Side-chain replacements in a nanobody against a pentapeptide repeat protein

The target is a pentapeptide repeat protein from Pseudanabaena: MDAKEFLQVYRAGRKVFSNIDLVGADLQAIDLHKIDFSHALMSKANFANSKLCRANLTGADLSYSNLNSADLHRANLRYANLKGADLRNADLRGADLRGANLSWANMQDALFEGAQMTNVNFYNAKK

The starting binder is a nanobody (VHH): EVQLVESGGGLVQAGGSLRLFCAASGFTVDDYMMAWLRQAPGKRREWVATILNESLIQYADSVKDRFTISRDNAKNTVSLQMNSLKPEDTAIYFCARAEELGYIDREETFDYWGQGTQVTVSS

Predicted structure:
Amino acid sequence: MDAKEFLQVYRAGRKVFSNIDLVGADLQAIDLHKIDFSHALMSKANFANSKLCRANLTGADLSYSNLNSADLHRANLRYANLKGADLRNADLRGADLRGANLSWANMQDALFEGAQMTNVNFYNAKK
Amino acid sequence: EVQLVESGGGLVQAGGSLRLFCAASGFTVDDYMMAWLRQAPGKRREWVATILNESLIQYADSVKDRFTISRDNAKNTVSLQMNSLKPEDTAIYFCARAEELGYIDREETFDYWGQGTQVTVSS
């Protein structure tokens, strides 16, 4: 499903997109709050300035994605792959990051207050 | 040239409080992932708390809501405020610095260590 088809279905009311393939999709500046993207394949996707607050991103592949200035407030990111992601200015306050991989991520100016970070990998991340 | 010197340990009764300090030299504490770990008699060293920046702080479950890690960049120190102390908190407490970022809650992430300060909690 490409980004255009996804948006049509999402805006028609579907909120559960477990295991969806959105690799490289351009989804910037979109309100996706509370969406279920559990185990979604979204490497290299562009979520810049998107609202993903309270989204379910459990086990999602967000490697090398653009999350610059994304709203991830209270998102569920348990076991998510954020390797190499651009998280500059992202809001991760209250997010559940337990078991997430943030290796090589750019976290400059990102907010983590209240986030759960047990077993999070920060290898070579930028702060 | 990297040095970490812990202080503020001592004997305290259960329910009491202590504040530990880690004075750093040879680097700026604001630039590095800093942690407190502890070693109780006969046990492996265990992770207690890590601070990377004001927004990125994590605690072990056993000390969560009782301990607060902080840093004072003007004094180049890291502190551990320990409240509601229990006999199980009795340990040598070590300040540690990672050379590079790694897992926030694992001993092997940390490369430089102080000599430790003893905290003894009596019932």
């Amino acid at each position: 499903m490409d980004a255009k088809e996804f948006l049509q279905v999402y805006r028609a009311g579907r909120k559960v997109f477990s295991n969806i393939d959105l690799v490289g999709a351009d989804l910037q500046a979109i309100d996706l709050h509370k969406i279920d993207f559990s185990h979604a394949l979204m490497s290299k996707a562009n979520f810049a300035n998107s609202k993903l607050c309270r989204a379910n991103l459990t086990g999602a592949d967000l490697s090398y994605s653009n999350l610059n200035s994304a709203d991830l407030h209270r998102a569920n990111l348990r076991y998510a792959n954020l390797k190499g992601a651009d998280l500059r200015n992202a809001d991760l306050r209250g997010a559940d990051l337990r078991g997430a991989n943030l290796s090589w991520a750019n976290m400059q100016d990102a907010l983590f207050e209240g986030a759960q970070m047990t077993n999070v990998n920060f290898y070579n991340a930028k702060k | 040239e990297v040095q970490l010197v812990e202080s503020g340990g001592g004997l305290v009764q259960a329910g009491g409080s202590l504040r530990l300090f880690c004075a750093a030299s040879g680097f700026t504490v604001d630039d590095y992932m800093m942690a407190w770990l502890r070693q109780a008699p006969g046990k492996r060293r265990e992770w207690v708390a890590t601070i990377l920046n004001e927004s990125l702080i994590q605690y072990a479950d056993s000390v969560k809501d009782r301990f607060t890690i902080s840093r004072d960049n003007a004094k180049n120190t890291v502190s551990l405020q320990m409240n509601s102390l229990k006999p199980e908190d009795t340990a040598i407490y070590f300040c540690a610095r990672a050379e590079e970022l790694g897992y926030i809650d694992r001993e092997e992430t940390f490369d430089y260590w102080g000599q430790g300060t003893q905290v003894t909690v009596s019932s």

The site lies in loops near the target's C-terminus. From the binder's CDR2, Leu56 rests against target Phe112, Met117 and Phe122, while CDR3 runs along target Asn119 to Phe122 and CDR1 reaches target Lys127. Numbering is sequential along each chain and follows no antibody scheme.

All structures and binding effects here are computed predictions, not measurements. Each trial makes replacements in the parent, meaning the best binder so far.

Q: Summarise the binding consequence of changing isoleucine 104 to leucine and aspartate 105 to glutamate.

A: Greatly enhanced binding is predicted. Leu104 keeps the contact with target Phe122 and adds target Met117. Glu105 retains the hydrogen bond to the backbone of target Asn119 and also lies against target Thr118. The different branching and longer reach may cover this surface better, although binder Gly102 loses its backbone hydrogen bond to target Phe122. Both replacements carry forward.

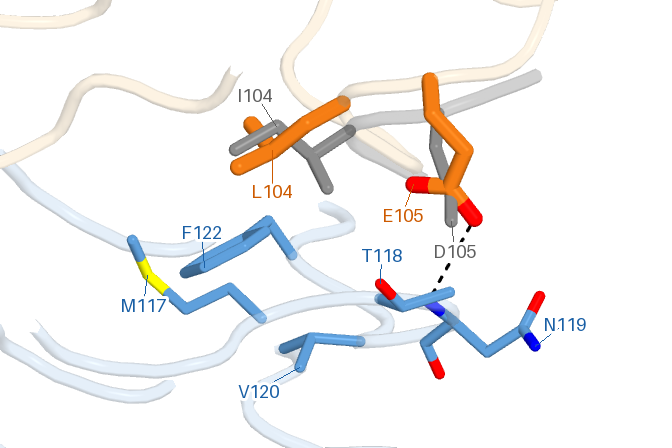
Isoleucine 104 to leucine and aspartate 105 to glutamate, with old side chains gray, new ones orange, and target residues including Met117, Thr118 and Phe122 blue. Dashes in these pictures mark polar contacts in a single prediction; only those that persist from model to model count as bonds in the text.

Q: Does binding get worse or better with glutamate 54 to phenylalanine and leucine 101 to isoleucine?

A: Worse, most likely, so the parent stays. Glu54 only grazes target Glu113, whereas Phe54 meets target Leu111. Ile101 keeps target Phe122 but trades target Ala125 for Lys127, and binder Asp31 loses a backbone hydrogen bond to that lysine. These losses may outweigh the new hydrophobic contact.

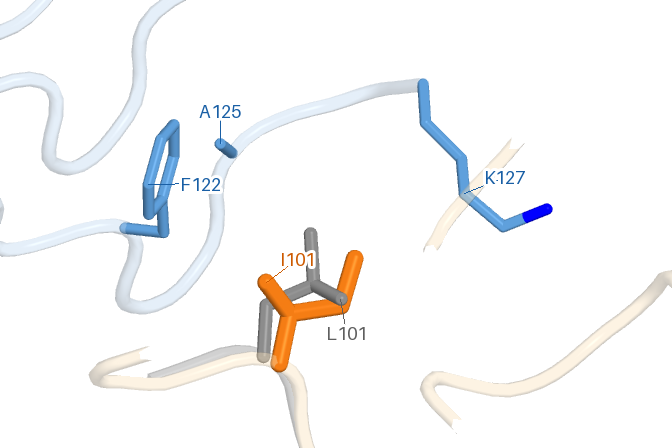
Leucine 101 to isoleucine, beside target Phe122, Ala125 and Lys127.

Q: Does changing aspartate 31 to isoleucine, leucine 56 to threonine and leucine 101 to valine strengthen the binder's hold?

A: No, predicted binding gets far weaker, and the variant cannot be placed reliably. In the parent, Asp31 bonds through its backbone to target Lys127, Leu56 sits among target Phe112, Met117 and Phe122, and Leu101 touches target Phe122 and Ala125. Shortening both leucines plausibly leaves this nonpolar surface poorly covered.

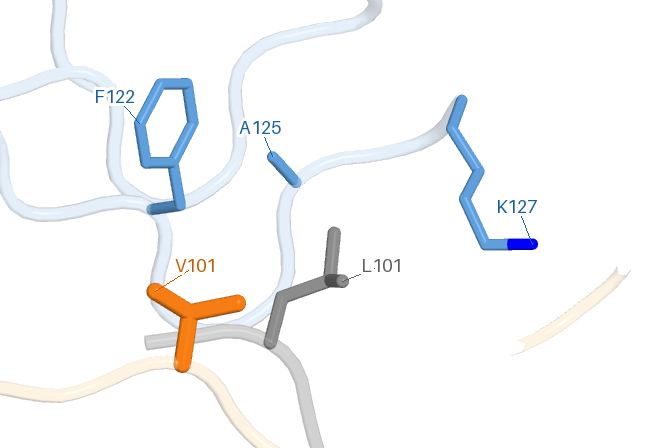
Leucine 101 to valine, laid onto the parent's pose near target Phe122, Ala125 and Lys127.

Q: What is the binding consequence of isoleucine 57 to proline and tyrosine 103 to arginine?

A: Sharply reduced binding is predicted, with no dependable bound structure. The parent's Ile57 hardly reaches target Met117, but proline could distort CDR2. Arginine removes the ring that lies along target Asn119, Val120 and Asn121. Either change could be responsible.

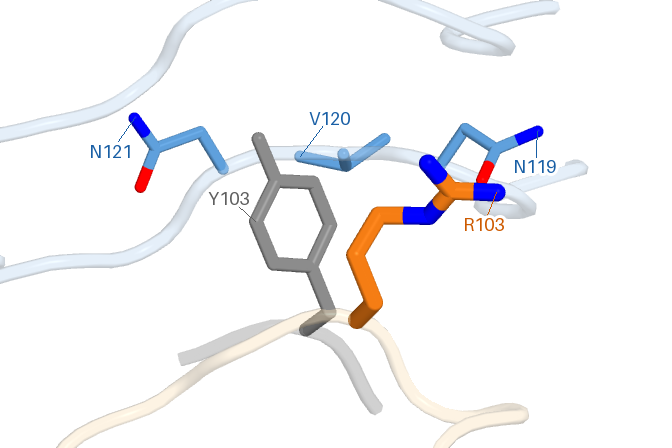
Tyrosine 103 to arginine, laid onto the parent's pose near target Asn119, Val120 and Asn121.

Q: Is binding worse or better with serine 55 to tyrosine and arginine 106 to glutamine?

A: Much worse, by prediction, and the binding geometry is uncertain. The parent's Ser55 hydrogen-bonds to the backbone of target Phe112 and Glu113 and to that glutamate's side chain, a close fit that tyrosine probably cannot copy. Glutamine may also be too short to keep binder Arg106's hydrogen bond to target Asn119.

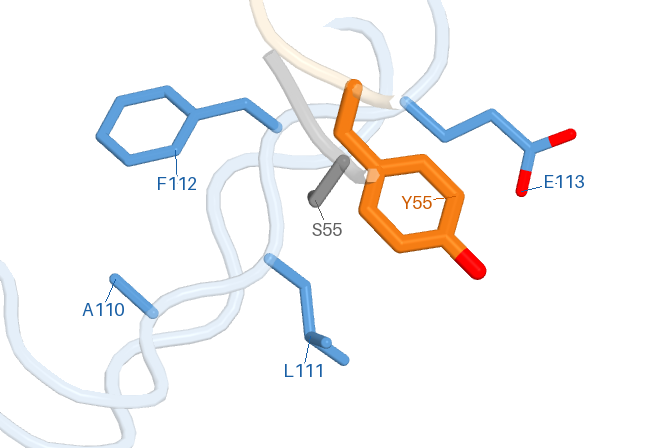
Serine 55 to tyrosine, beside target Ala110 through Glu113.

Q: Do glutamine 58 to threonine and arginine 106 to leucine tighten the hold on the target?

A: No, computed binding is far weaker, and no convincing complex emerges. Threonine may fall short of target Met117, which the parent's Gln58 touches. Leucine's side chain cannot donate the hydrogen bond that binder Arg106 gives target Asn119.

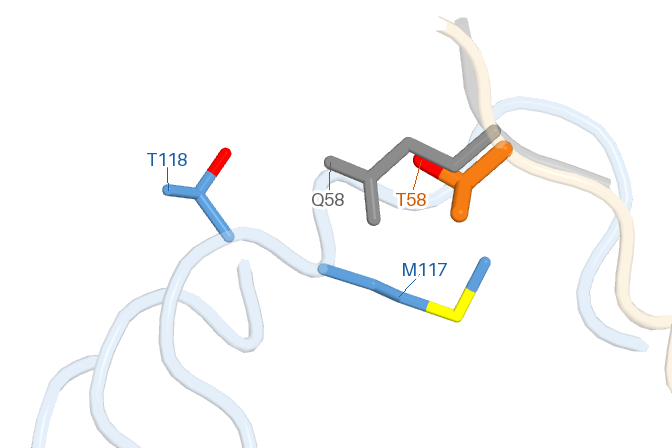
Glutamine 58 to threonine, beside target Met117 and Thr118.

Q: Summarise the effect of serine 55 to tyrosine with arginine 106 to isoleucine.

A: Greatly reduced binding is expected, with no settled placement. The parent's hydrogen bonds to target Phe112, Glu113 and Asn119 are again at stake. Tyr55 fares badly with either a polar or a nonpolar residue at binder position 106, but both variants lack the arginine, so the causes remain entangled.

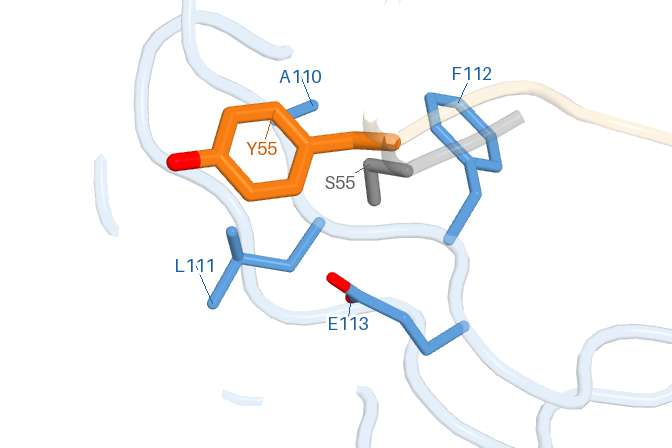
Serine 55 to tyrosine, with target Ala110, Leu111, Phe112 and Glu113.

Q: Can you tell whether binding gets worse or better with leucine 52 to valine, serine 55 to valine and glutamate 100 to tyrosine?

A: Far worse, most likely, and the modelled complex is unreliable. Val55 lacks the hydroxyl that serine offers target Phe112 and Glu113, and Val52 shortens a side chain resting on target Lys127. The parent's Glu100 only brushes target Tyr123, so its contacts explain little.

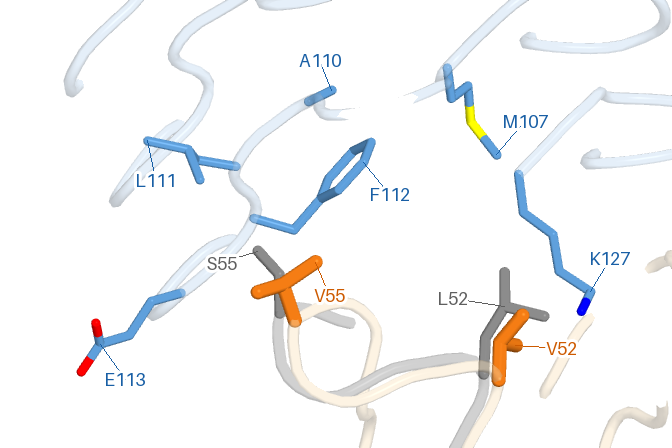
Serine 55 to valine and leucine 52 to valine, near target Phe112, Glu113 and Lys127.

Q: Does leucine 56 to alanine with arginine 106 to asparagine strengthen binding?

A: No, it is predicted to weaken greatly, leaving no clear pose. Alanine presumably cannot fill leucine's space among target Phe112, Met117 and Phe122. Asparagine can form hydrogen bonds, but has much less reach than arginine toward target Asn119.

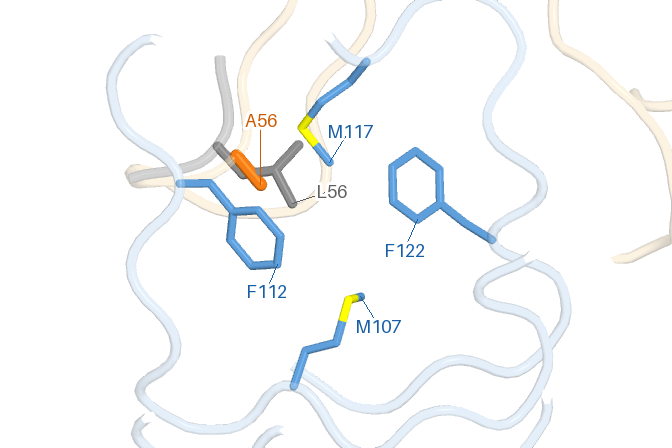
Leucine 56 to alanine, among target Met107, Phe112, Met117 and Phe122.

Q: What follows for binding from glutamine 58 to methionine and glutamate 105 to aspartate?

A: A large predicted reduction. Met58 keeps target Met117 and adds target Thr118, while Asp105 loses that threonine but still bonds to the backbone of target Asn119. Binder Ser55 gains hydrogen bonds to the backbone of target Ala110 and Phe112, and binder Leu56 reaches target Met107. With such gains, the contacts do not readily explain the drop.

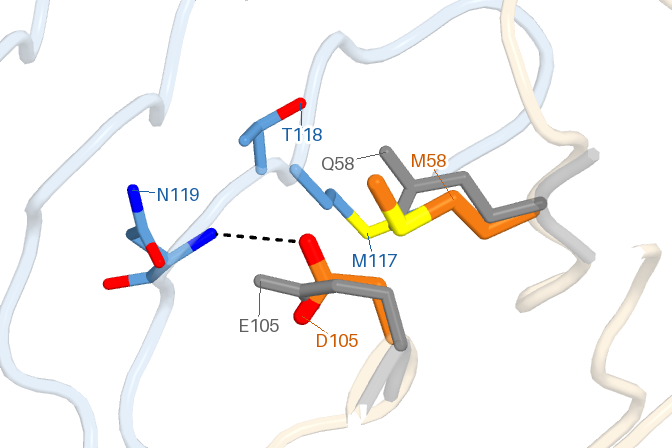
Glutamine 58 to methionine and glutamate 105 to aspartate, beside target Met117, Thr118 and Asn119.

Q: Does binding worsen or improve with leucine 101 to glutamate and tyrosine 103 to phenylalanine?

A: It is expected to worsen greatly, and no trustworthy arrangement is found. Glu101 puts a charge where leucine meets the nonpolar target Phe122 and Ala125, which could be costly to bury. Phe103 keeps a ring for target Asn119 through Asn121, but the missing hydroxyl may matter too.

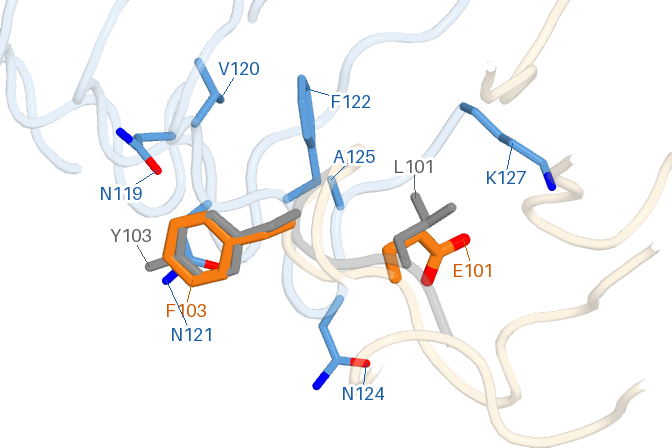
Leucine 101 to glutamate and tyrosine 103 to phenylalanine, near target Asn119 through Phe122 and Ala125.

Q: Do leucine 56 to tryptophan and tyrosine 103 to leucine give a firmer hold?

A: No, the computed hold is far weaker and the pose doubtful. Tryptophan may be too bulky for leucine's place among target Phe112, Met117 and Phe122. Leu103 also gives up the flat ring that spans target Asn119 through Asn121.

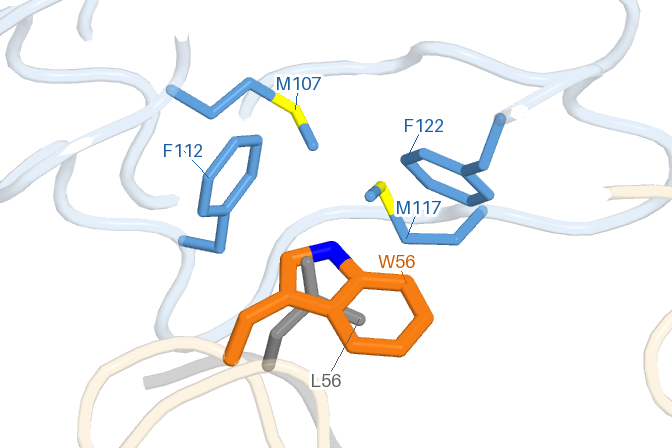
Leucine 56 to tryptophan, among target Met107, Phe112, Met117 and Phe122.

Q: Summarise the binding consequence of leucine 52 to isoleucine and glutamine 58 to methionine.

A: Enhanced binding is predicted, and both replacements enter the parent. Ile52 keeps the contact with target Lys127. Met58 touches target Thr118 as well as Met117, a surface that plausibly suits a flexible nonpolar chain, and binder Ser55 gains a hydrogen bond to the backbone of target Ala110. Met58's earlier poor showing may therefore stem from its partner Asp105, though neither trial isolates one replacement.

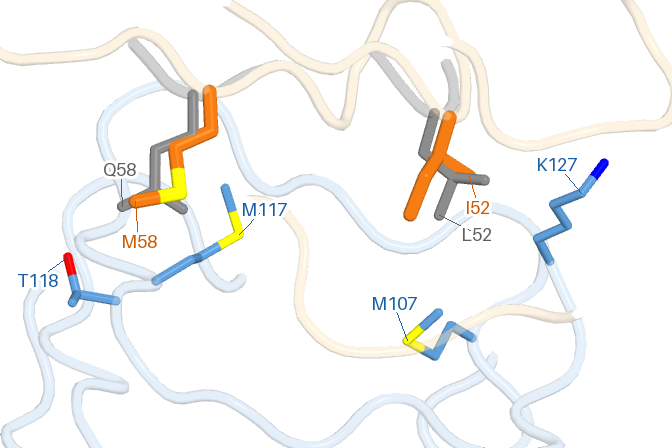
Glutamine 58 to methionine and leucine 52 to isoleucine, near target Met117, Thr118 and Lys127.

Q: Is binding worse or better with tyrosine 32 to threonine and leucine 56 to asparagine?

A: Much worse, by prediction, with no credible placement. The parent's Tyr32 scarcely meets target Lys127, whereas its Leu56 contacts target Met107, Phe112, Met117 and Phe122. A polar amide in that hydrophobic cluster seems the likelier cause.

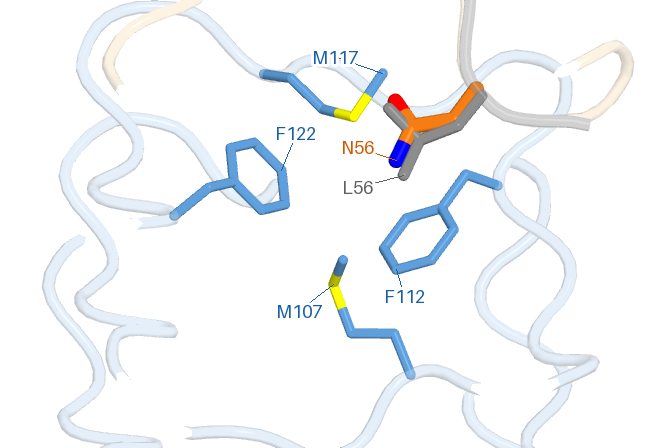
Leucine 56 to asparagine, among target Met107, Phe112, Met117 and Phe122.

Q: Do serine 55 to isoleucine, glutamate 100 to tyrosine and leucine 101 to phenylalanine strengthen binding?

A: No, modelled binding gets far weaker, and the complex is poorly defined. Ile55 has no hydroxyl for serine's hydrogen bonds to target Ala110, Phe112 and Glu113. Phe101 may crowd leucine's neighbours, target Phe122, Ala125 and Lys127. The parent's Glu100 only skims target Tyr123 and Asn124, so the new tyrosine's role is unclear.

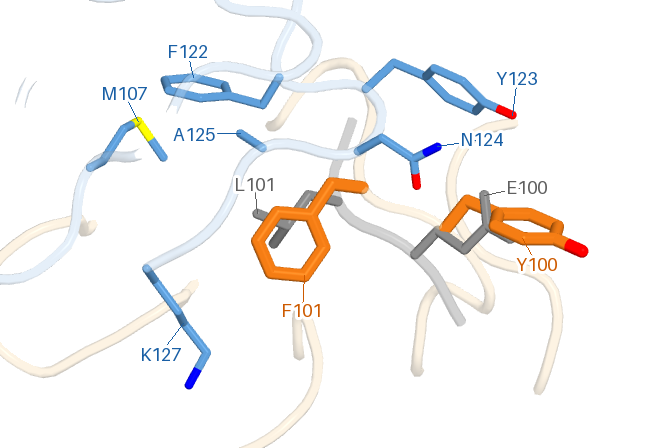
Leucine 101 to phenylalanine and glutamate 100 to tyrosine, near target Phe122 through Ala125.

Q: Sum up the effect of asparagine 53 to phenylalanine, glutamate 100 to arginine and leucine 101 to glycine.

A: Enhanced binding is expected, and all three carry forward. Asn53 has no steady contact, but Phe53 lies against target Met107, Phe112 and Lys127. Where Glu100 hardly engages, Arg100 rests on target Tyr123 and Asn124, bonding to the latter through both backbone and side chain. Gly101 gives up leucine's packing and only grazes target Phe122 and Tyr123.

Glycine may let the loop settle closer, since binder Gly102 regains its backbone hydrogen bond with target Phe122. Binder Ile52 also reaches that phenylalanine, while binder Ser55 trades its hydrogen bond to the side chain of target Glu113 for packing. The credit belongs to the combination.

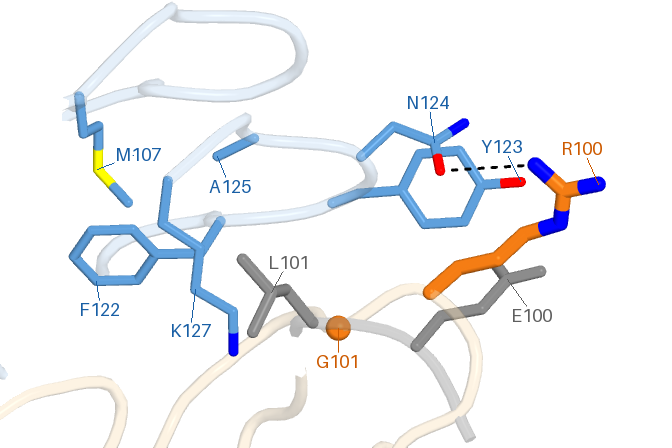
Leucine 101 to glycine and glutamate 100 to arginine, near target Phe122, Tyr123 and Asn124.

Q: Does binding get worse or better with glycine 101 to leucine, leucine 104 to valine and glutamate 105 to aspartate?

A: Far worse, by prediction, without a reliable pose. The shorter Val104 and Asp105 may lose the parent's packing against target Met117, Phe122 and Thr118. Leu101, accommodated in earlier parents, may no longer fit near target Phe122 now that binder Phe53 and Arg100 are present.

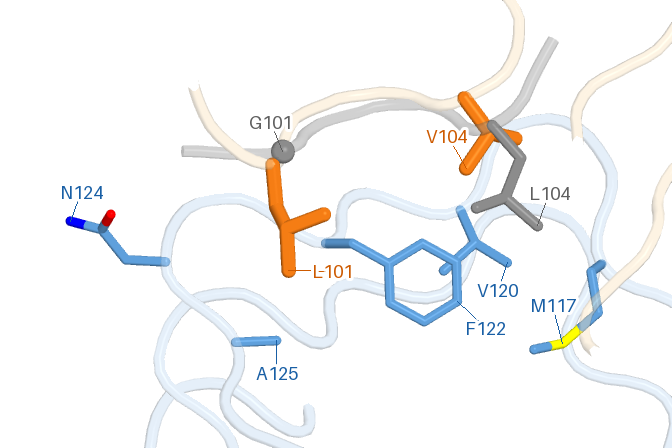
Leucine 104 to valine and glycine 101 to leucine, near target Met117, Phe122 and Ala125.

Q: Does changing just glycine 101 to leucine and glutamate 105 to aspartate strengthen the hold?

A: No, computed binding is again far weaker and the placement uncertain, so the loss does not require Val104. Crowding near target Phe122, lost contact with target Thr118, or both could account for it.

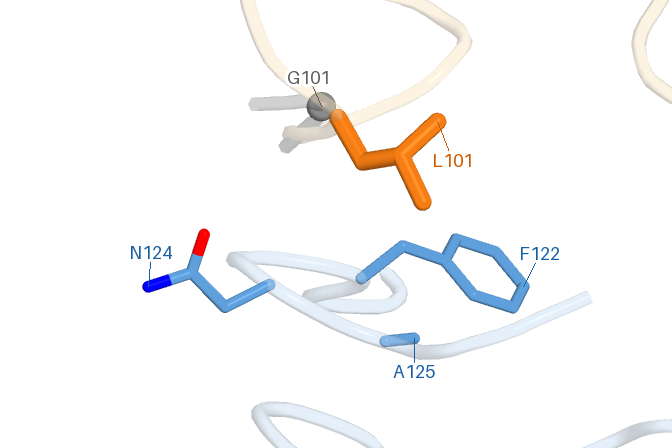
Glycine 101 to leucine, beside target Phe122, Asn124 and Ala125.

The best design overall carries Ile52, Phe53, Met58, Arg100, Gly101, Leu104 and Glu105. It has a confidently modelled interface and is predicted to bind far better than the start: EVQLVESGGGLVQAGGSLRLFCAASGFTVDDYMMAWLRQAPGKRREWVATIIFESLIMYADSVKDRFTISRDNAKNTVSLQMNSLKPEDTAIYFCARAERGGYLEREETFDYWGQGTQVTVSS

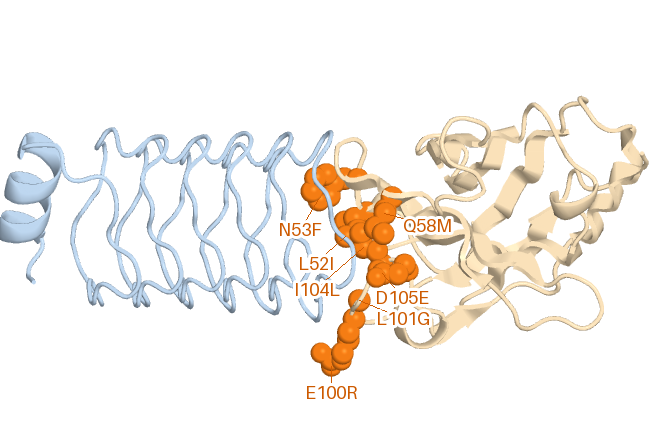
The whole final complex, with the target pale blue, the binder pale orange and side chains that differ from the start as orange spheres.

The predictions favor well-fitted hydrophobic cover for target Met107, Phe112, Met117 and Phe122, supplied by binder Leu56 together with Ile52, Phe53, Met58 and Leu104. Around this patch they favor hydrogen bonding: a small hydroxyl at binder position 55 for the target backbone, a glutamate at 105 that reaches target Thr118 and Asn119, and arginines at binder positions 100 and 106 for target Asn124 and Asn119 respectively. Binder Tyr103 lays its ring along target Asn119 through Asn121, and binder Gly101, in company with Phe53 and Arg100, appears to suit close backbone pairing.

Because the replacements come in groups, advice on any single position is an inference. The predictions disfavor smaller, polar or much bulkier residues at binder position 56, larger ones at 55, shortening Glu105, giving up Tyr103 or Arg106, and restoring Leu101 once Phe53 and Arg100 are in place.